Nanobody mutations against a DUF5606 protein

The target is a DUF5606 domain-containing protein from Chitinophagaceae, possibly one domain of the full protein. Its site combines an exposed loop, polar strand residues and a partly hydrophobic helical surface. All structures here are computed, and every statement about binding rests on calculation rather than experiment.

Target sequence: MVYSKLISITGLPGLFEMVGSKTDGAIVRSLEDKTTKFVSSRVHNFSHLESIEVYTVRENVNLVEVFQAMDKSKEKVPAENDAKAVKAYFEKVYADMDFDRVYASDMKKMVKWFNILKANAVELKLSEEETEENEG

Starting nanobody: QVQLQESGGGLVQAGGSLRLSCAASGNVSSISRMGWYRQAPGKEREFVAGIKGGDTFYADSVKGRFTISRDNAKNTVYLQMNSLKPEDTAVYYCAAISRPFNNLYWGQGTQVTVSS

Modelled complex:
Amino acid sequence: MVYSKLISITGLPGLFEMVGSKTDGAIVRSLEDKTTKFVSSRVHNFSHLESIEVYTVRENVNLVEVFQAMDKSKEKVPAENDAKAVKAYFEKVYADMDFDRVYASDMKKMVKWFNILKANAVELKLSEEETEENEG
Amino acid sequence: QVQLQESGGGLVQAGGSLRLSCAASGNVSSISRMGWYRQAPGKEREFVAGIKGGDTFYADSVKGRFTISRDNAKNTVYLQMNSLKPEDTAVYYCAAISRPFNNLYWGQGTQVTVSS
């Protein structure tokens, strides 16, 4: 399962793999229960995970960099519903994060999504321009 | 945080028109999409119209009758509702979606009542 195919969908919990595109929506597969369904782009906002950036006190960073920092850290990932613990966690794990612009709801999603990504053994890597020749 | 305040609801006769407004405040620079939903008594909240960048989206039931527009200088979206029908009677909610995590914010709602 490839990070670049993963999306979040407004109003629907969890993460989805984009299976196919249509003019007015997408066919998606839930990472939670593996079910496939059509979701309308008129009703829902889709966000590709690899296009998401996180505010920092310097330049914004790609969300994958925050996930990579979480994966490397020895700090225990807190329960997503414990807002104080979640903020304290990111203050240790990604101190450059701009906590005035990254809200508790954003950090809760990062924890929730990180747990989903780890449960599905998703490689925390942006898509790169690799030639088909190297793959053989 | 984003706060949303709707206005412009009221009572109107079938065939009439209303214009709803939704003013956004707080972290308005984070907003990537705004829209309107409605909830009639005993029904689930349903999508009406949305605006994202220069693109607009409509539910089939309102297409051709309703127009969503945005005034970026005022951080306000509008819903022009023409040719109103009794079945358009509902509480209309403004919604905003914030970057980067698709967080969804709601206004308090404004009542629209269309009498036959």

Numbering is sequential along each chain, without an antibody scheme. Initially, the binder's framework, CDR1 and CDR2 meet target loop residues R42 to N45. CDR1 also reaches target Y103, while CDR3 spans the strands and helices. Each step is compared with the parent, the best design so far.

1. P100R+L104Q, both in CDR3, is expected to enhance affinity and becomes the parent. Proline rested against target I52, whereas the longer arginine lies along target Y55, hydrogen bonding to it and to the target E53 backbone. Q104 grazes target T10 and G11, where leucine had no stable contact. Binder Q1 and N102 also gain contacts. Arginine's contribution looks larger, but the mutations are not separated.

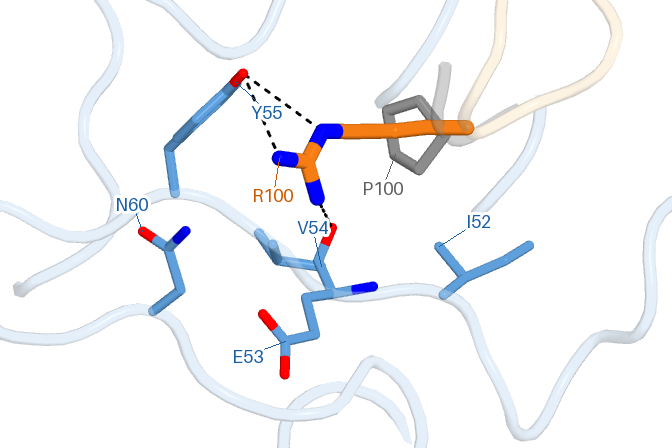
P100R near target I52, E53 and Y55, with the old side chain gray, the new one orange and target residues blue. In every panel, a dashed line is a polar contact in that particular model; a bond that most other predictions lack is treated as absent in the text.

2. With S32A+R100T+F101V+Y105H, the modelled interaction gets much weaker, and no reliable pose emerges. In the parent, F101 of CDR3 nestles among target I52, L63, D106, K109, M110 and W113, while binder S32 and Y105 are peripheral. Valine may be too short for that pocket, and threonine may lose arginine's reach to target Y55.

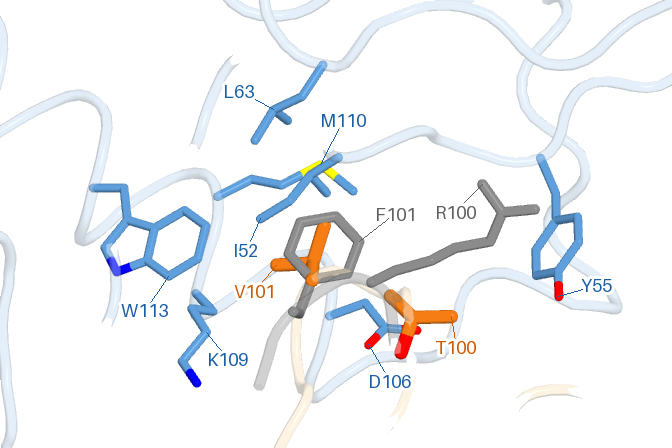
F101V and R100T with target I52, Y55, L63 and W113.

3. N27K+F101M is predicted to be severely damaging. It replaces the CDR1 asparagine that hydrogen bonds to target Y103 and the CDR3 ring in the pocket. The variant cannot be placed confidently, and since methionine remains large and hydrophobic, the parent's contacts do not explain so great a loss.

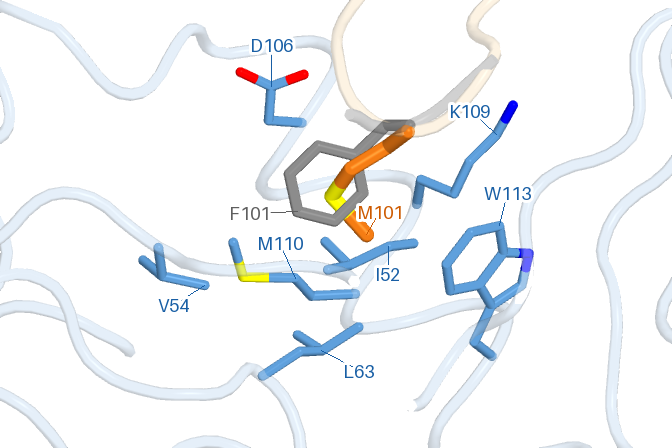
F101M among target I52, L63, M110 and W113.

4. For N27V+R33S+K52T+F101K, predicted affinity is far lower, with an uncertain pose. Binder R33 in CDR1 and K52 in CDR2 hydrogen bond to the target loop in the parent, and shorter residues may not reach it. Lysine at 101 would also bring charge into a largely nonpolar pocket. Any of these could contribute.

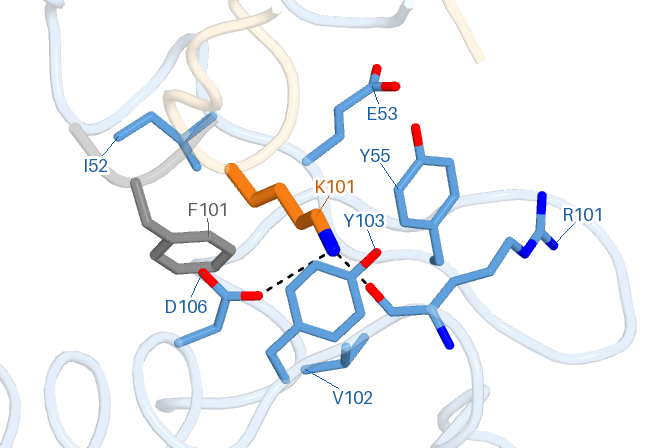
F101K with target I52, Y55, Y103 and D106.

5. N27K+I97V makes the modelled interaction stronger, and both mutations carry forward. K27 packs against target Y103 in place of asparagine's hydrogen bond, plausibly laying its aliphatic stem on the ring. In CDR3, the smaller V97 keeps isoleucine's contacts with target T10 and N45. Neither mutation can be credited alone.

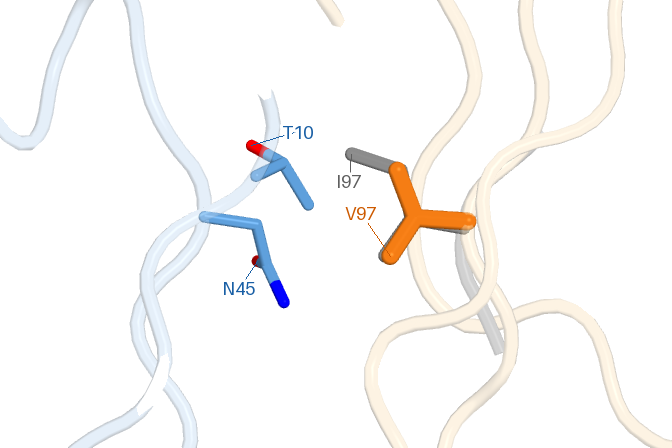
I97V beside target T10 and N45.

6. F57M+R99H is expected to reduce affinity sharply. The parent's F57, in CDR2, leans on target R42, while R99 in CDR3 has no persistent partner. No dependable pose remains, and these sparse contacts leave the size of the drop unexplained.

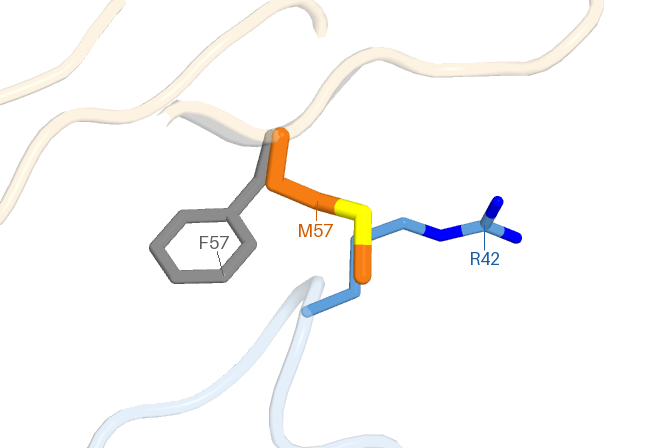
F57M beside target R42, with the variant overlaid on the parent's pose.

7. After S32N+N102D, predicted affinity is much lower and the placement unreliable. S32 in CDR1 only brushes target N45, but N102 in CDR3 hydrogen bonds to side chains and backbones at target S8 and N45. Aspartate keeps the shape while losing the amide donor and adding charge, which probably disrupts this network.

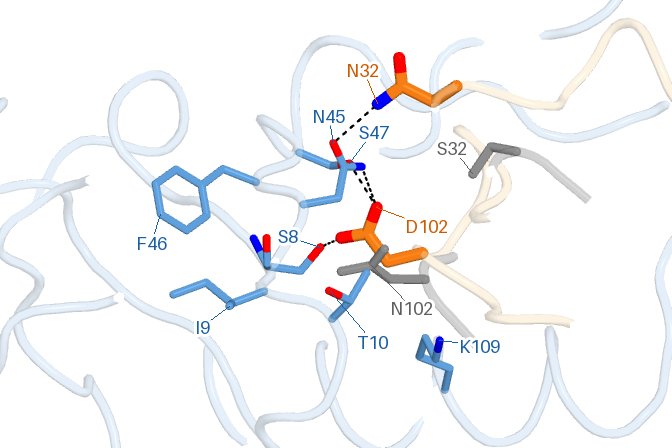
N102D and S32N near target S8, T10, N45 and S47.

8. K27N+R33E weakens the modelled interaction greatly, leaving no trustworthy pose. K27N restores a residue that earlier parents accommodated, so suspicion falls on R33E. Arginine donates hydrogen bonds to the backbone of target S41, R42 and H44. Glutamate cannot, and would likely repel those carbonyl oxygens.

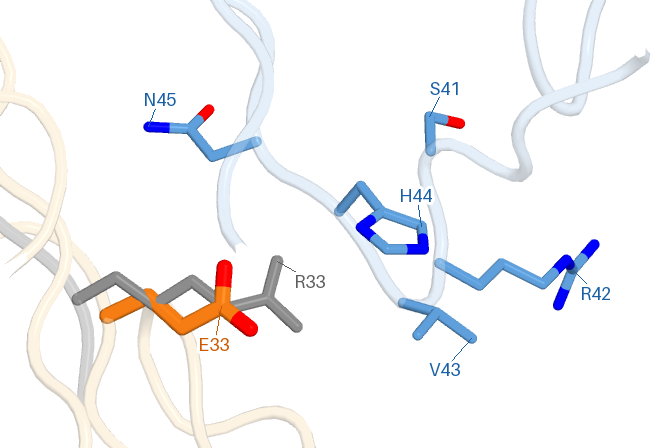
R33E beside target residues S41 to N45.

9. F57M+Y58R+S98D+F101M is predicted to be advantageous and gives the new parent. In CDR2, M57 retains the packing against target R42, and position 58 goes from a glancing contact to a hydrogen bond through its own backbone. M101 keeps phenylalanine's pocket contacts except target I52, so a ring is dispensable in this background. D98 sits near target D106, a normally unfavorable pairing where serine had no steady contact. Binder R100 trades its hydrogen bonds to target E53 and Y55 for packing on target Y103 and a salt bridge to target D106, perhaps offsetting that repulsion.

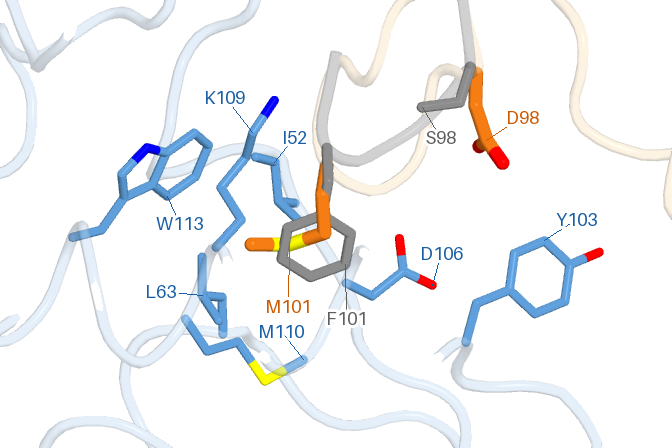
F101M and S98D with target L63, D106, M110 and W113.

10. R100G+Q104V is expected to reduce affinity substantially, and its pose is unresolved. Glycine removes the side chain that pairs with target D106 and lies against target Y55 and Y103, and it may loosen CDR3. Valine replaces a glutamine now resting on target T10, so either change could matter.

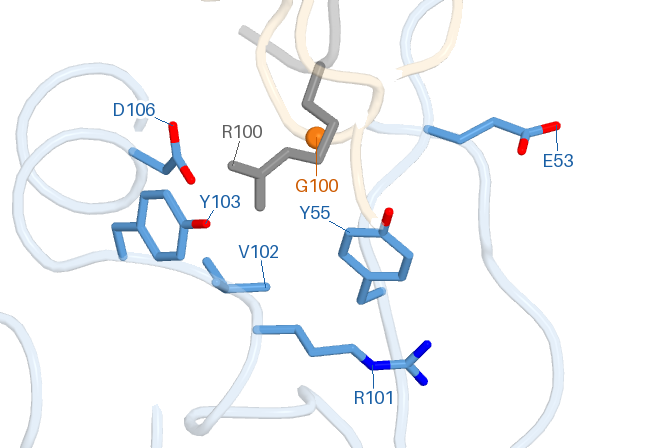
R100G near target Y55, R101, Y103 and D106.

11. K27R+Y105N is predicted to be tolerated, with about the same affinity, so the parent stays. R27 still contacts target Y103 and adds a hydrogen bond to the target D100 backbone. In CDR3, N105 loses tyrosine's faint contacts with target Y103 and S105. Binder Q104 gains a hydrogen bond to target T10, while binder R100 loses its salt bridge. Gains and losses may cancel.

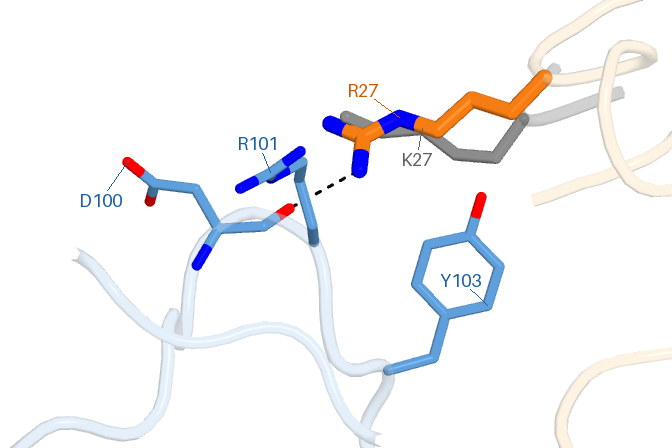
K27R beside target D100, R101 and Y103.

12. With V97S+D98L, predicted affinity is far lower and no clear pose is found. Serine would give up valine's nonpolar packing against target T10 and N45. Leucine removes the like-charge pairing with target D106, yet any relief is outweighed. D98 may help shape CDR3, though this pair cannot establish that.

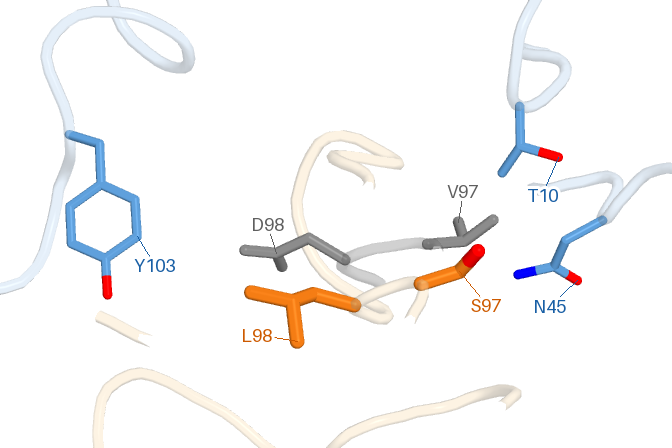
V97S and D98L with target T10, N45 and Y103.

13. M57Y+N102H is predicted to be highly damaging, with no convincing placement. Binder position 57 has already accommodated a ring against target R42, making N102H the likelier cause. Histidine can hydrogen bond, but its bulkier ring probably cannot match asparagine's fit between target S8 and N45.

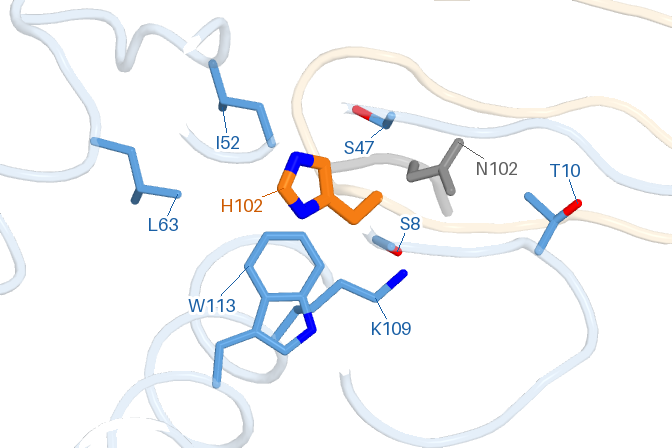
N102H near target S8, S47 and K109, with the variant overlaid on the parent's pose.

14. K27R+D98G leaves the modelled interaction much weaker and the pose in doubt. K27R, beside target Y103, was tolerated in step 11, which points toward D98G. Aspartate shows no favorable target contact to lose, so its role may be indirect, perhaps supporting a CDR3 conformation that flexible glycine does not hold.

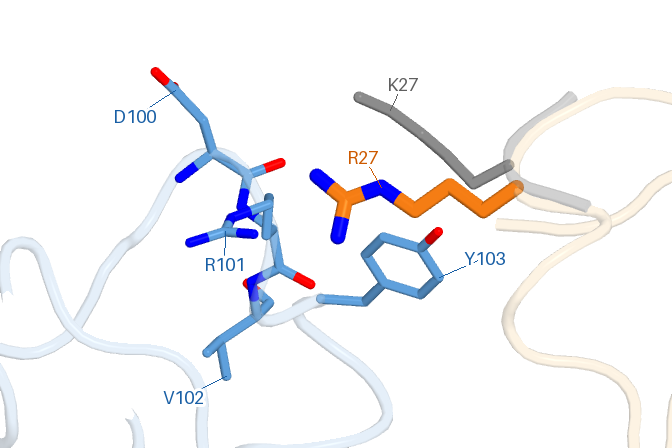
K27R near target D100 and Y103, with the variant overlaid on the parent's pose.

15. R58K+N102S is expected to reduce affinity greatly, and the binder cannot be positioned reliably. R58 bonds to target R42 through its backbone, which lysine could also do. Serine is the more probable problem, being too short to reproduce asparagine's hydrogen bonds to both target S8 and N45.

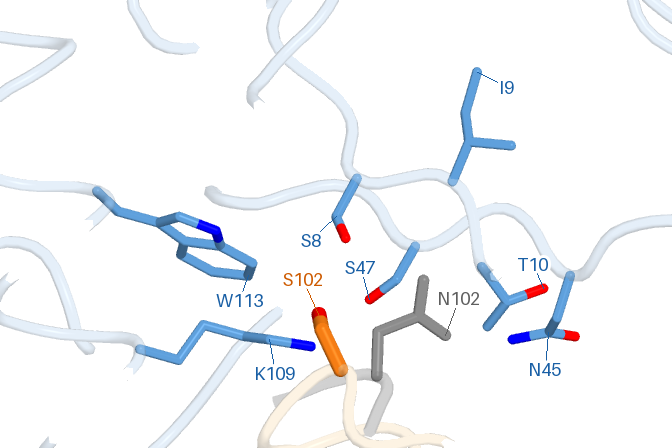
N102S near target S8, N45 and S47, with the variant overlaid on the parent's pose.

16. For K27L+R99H, predicted affinity is higher, and the pair is kept. Leucine, like lysine, rests against target Y103 and may offer the ring a better nonpolar surface. H99 loses arginine's marginal contact with target S47. No new contact explains the gain. M57 and H99 now coexist despite step 6, suggesting that their effects depend on the surrounding sequence.

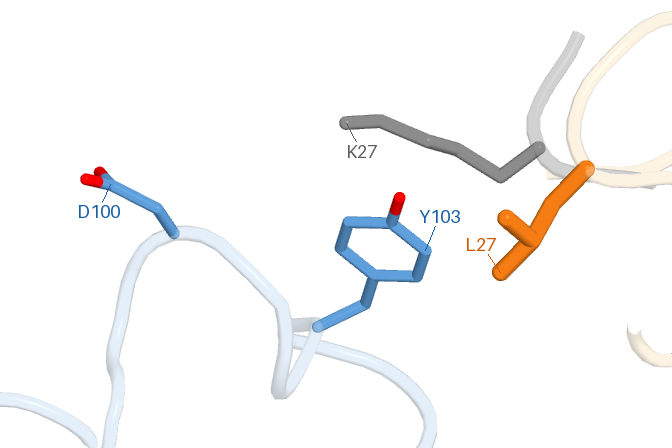
K27L beside target D100 and Y103.

17. L27A+N102L is predicted to be strongly damaging and yields no credible pose. Alanine offers target Y103 little surface. Leucine approximates asparagine's size, but its side chain cannot hydrogen bond to target S8 or N45, probably leaving their polar groups unsatisfied.

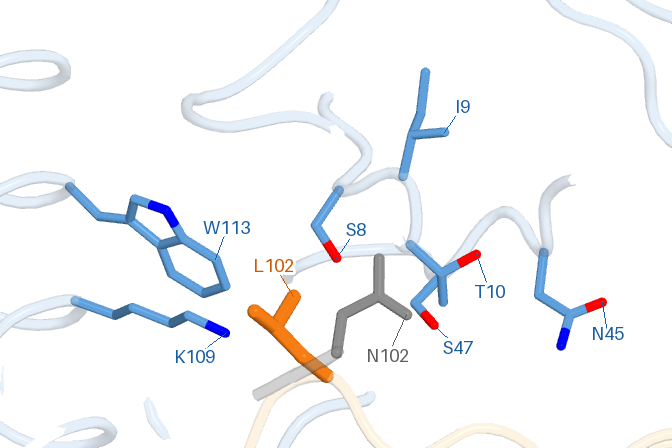
N102L among target S8, T10, N45 and S47.

The best design comes from step 16 and carries N27L+F57M+Y58R+I97V+S98D+R99H+P100R+F101M+L104Q. Its predicted affinity is far higher than the starting nanobody's, and its interface is modelled confidently.

Final sequence: QVQLQESGGGLVQAGGSLRLSCAASGLVSSISRMGWYRQAPGKEREFVAGIKGGDTMRADSVKGRFTISRDNAKNTVYLQMNSLKPEDTAVYYCAAVDHRMNNQYWGQGTQVTVSS

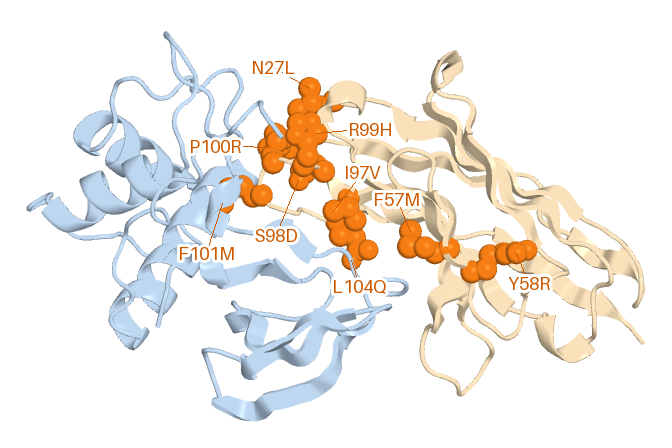
The final complex, with the target pale blue, the binder pale orange and side chains that differ from the start as orange spheres.

The predictions favor a CDR3 that joins polar bonding to hydrophobic packing. Binder N102 supplies a compact amide for target S8 and N45, and every variant replacing it fares far worse. Position 101 suits a large nonpolar residue, phenylalanine or, in a suitable background, methionine, against target L63, M110 and W113. Binder R100 pairs with target D106, binder N103 hydrogen bonds to target D106 and K109, and valine or isoleucine at 97 covers target T10 and N45.

Outside CDR3, the models favor R33 as a donor to the target loop's backbone and a side chain with aliphatic surface at 27 against target Y103. Binder Y37, F47, K52, M57, R58 and D60 complete the contacts around target R42, V43 and N45, although the framework residues are untested.

The predictions argue against an acid at binder position 33, short or charged residues at 101, and stripping side chains from 98 or 100. Because every step combines mutations, these preferences remain inferences, and a mutation that fares poorly in one combination can belong to an improvement in another.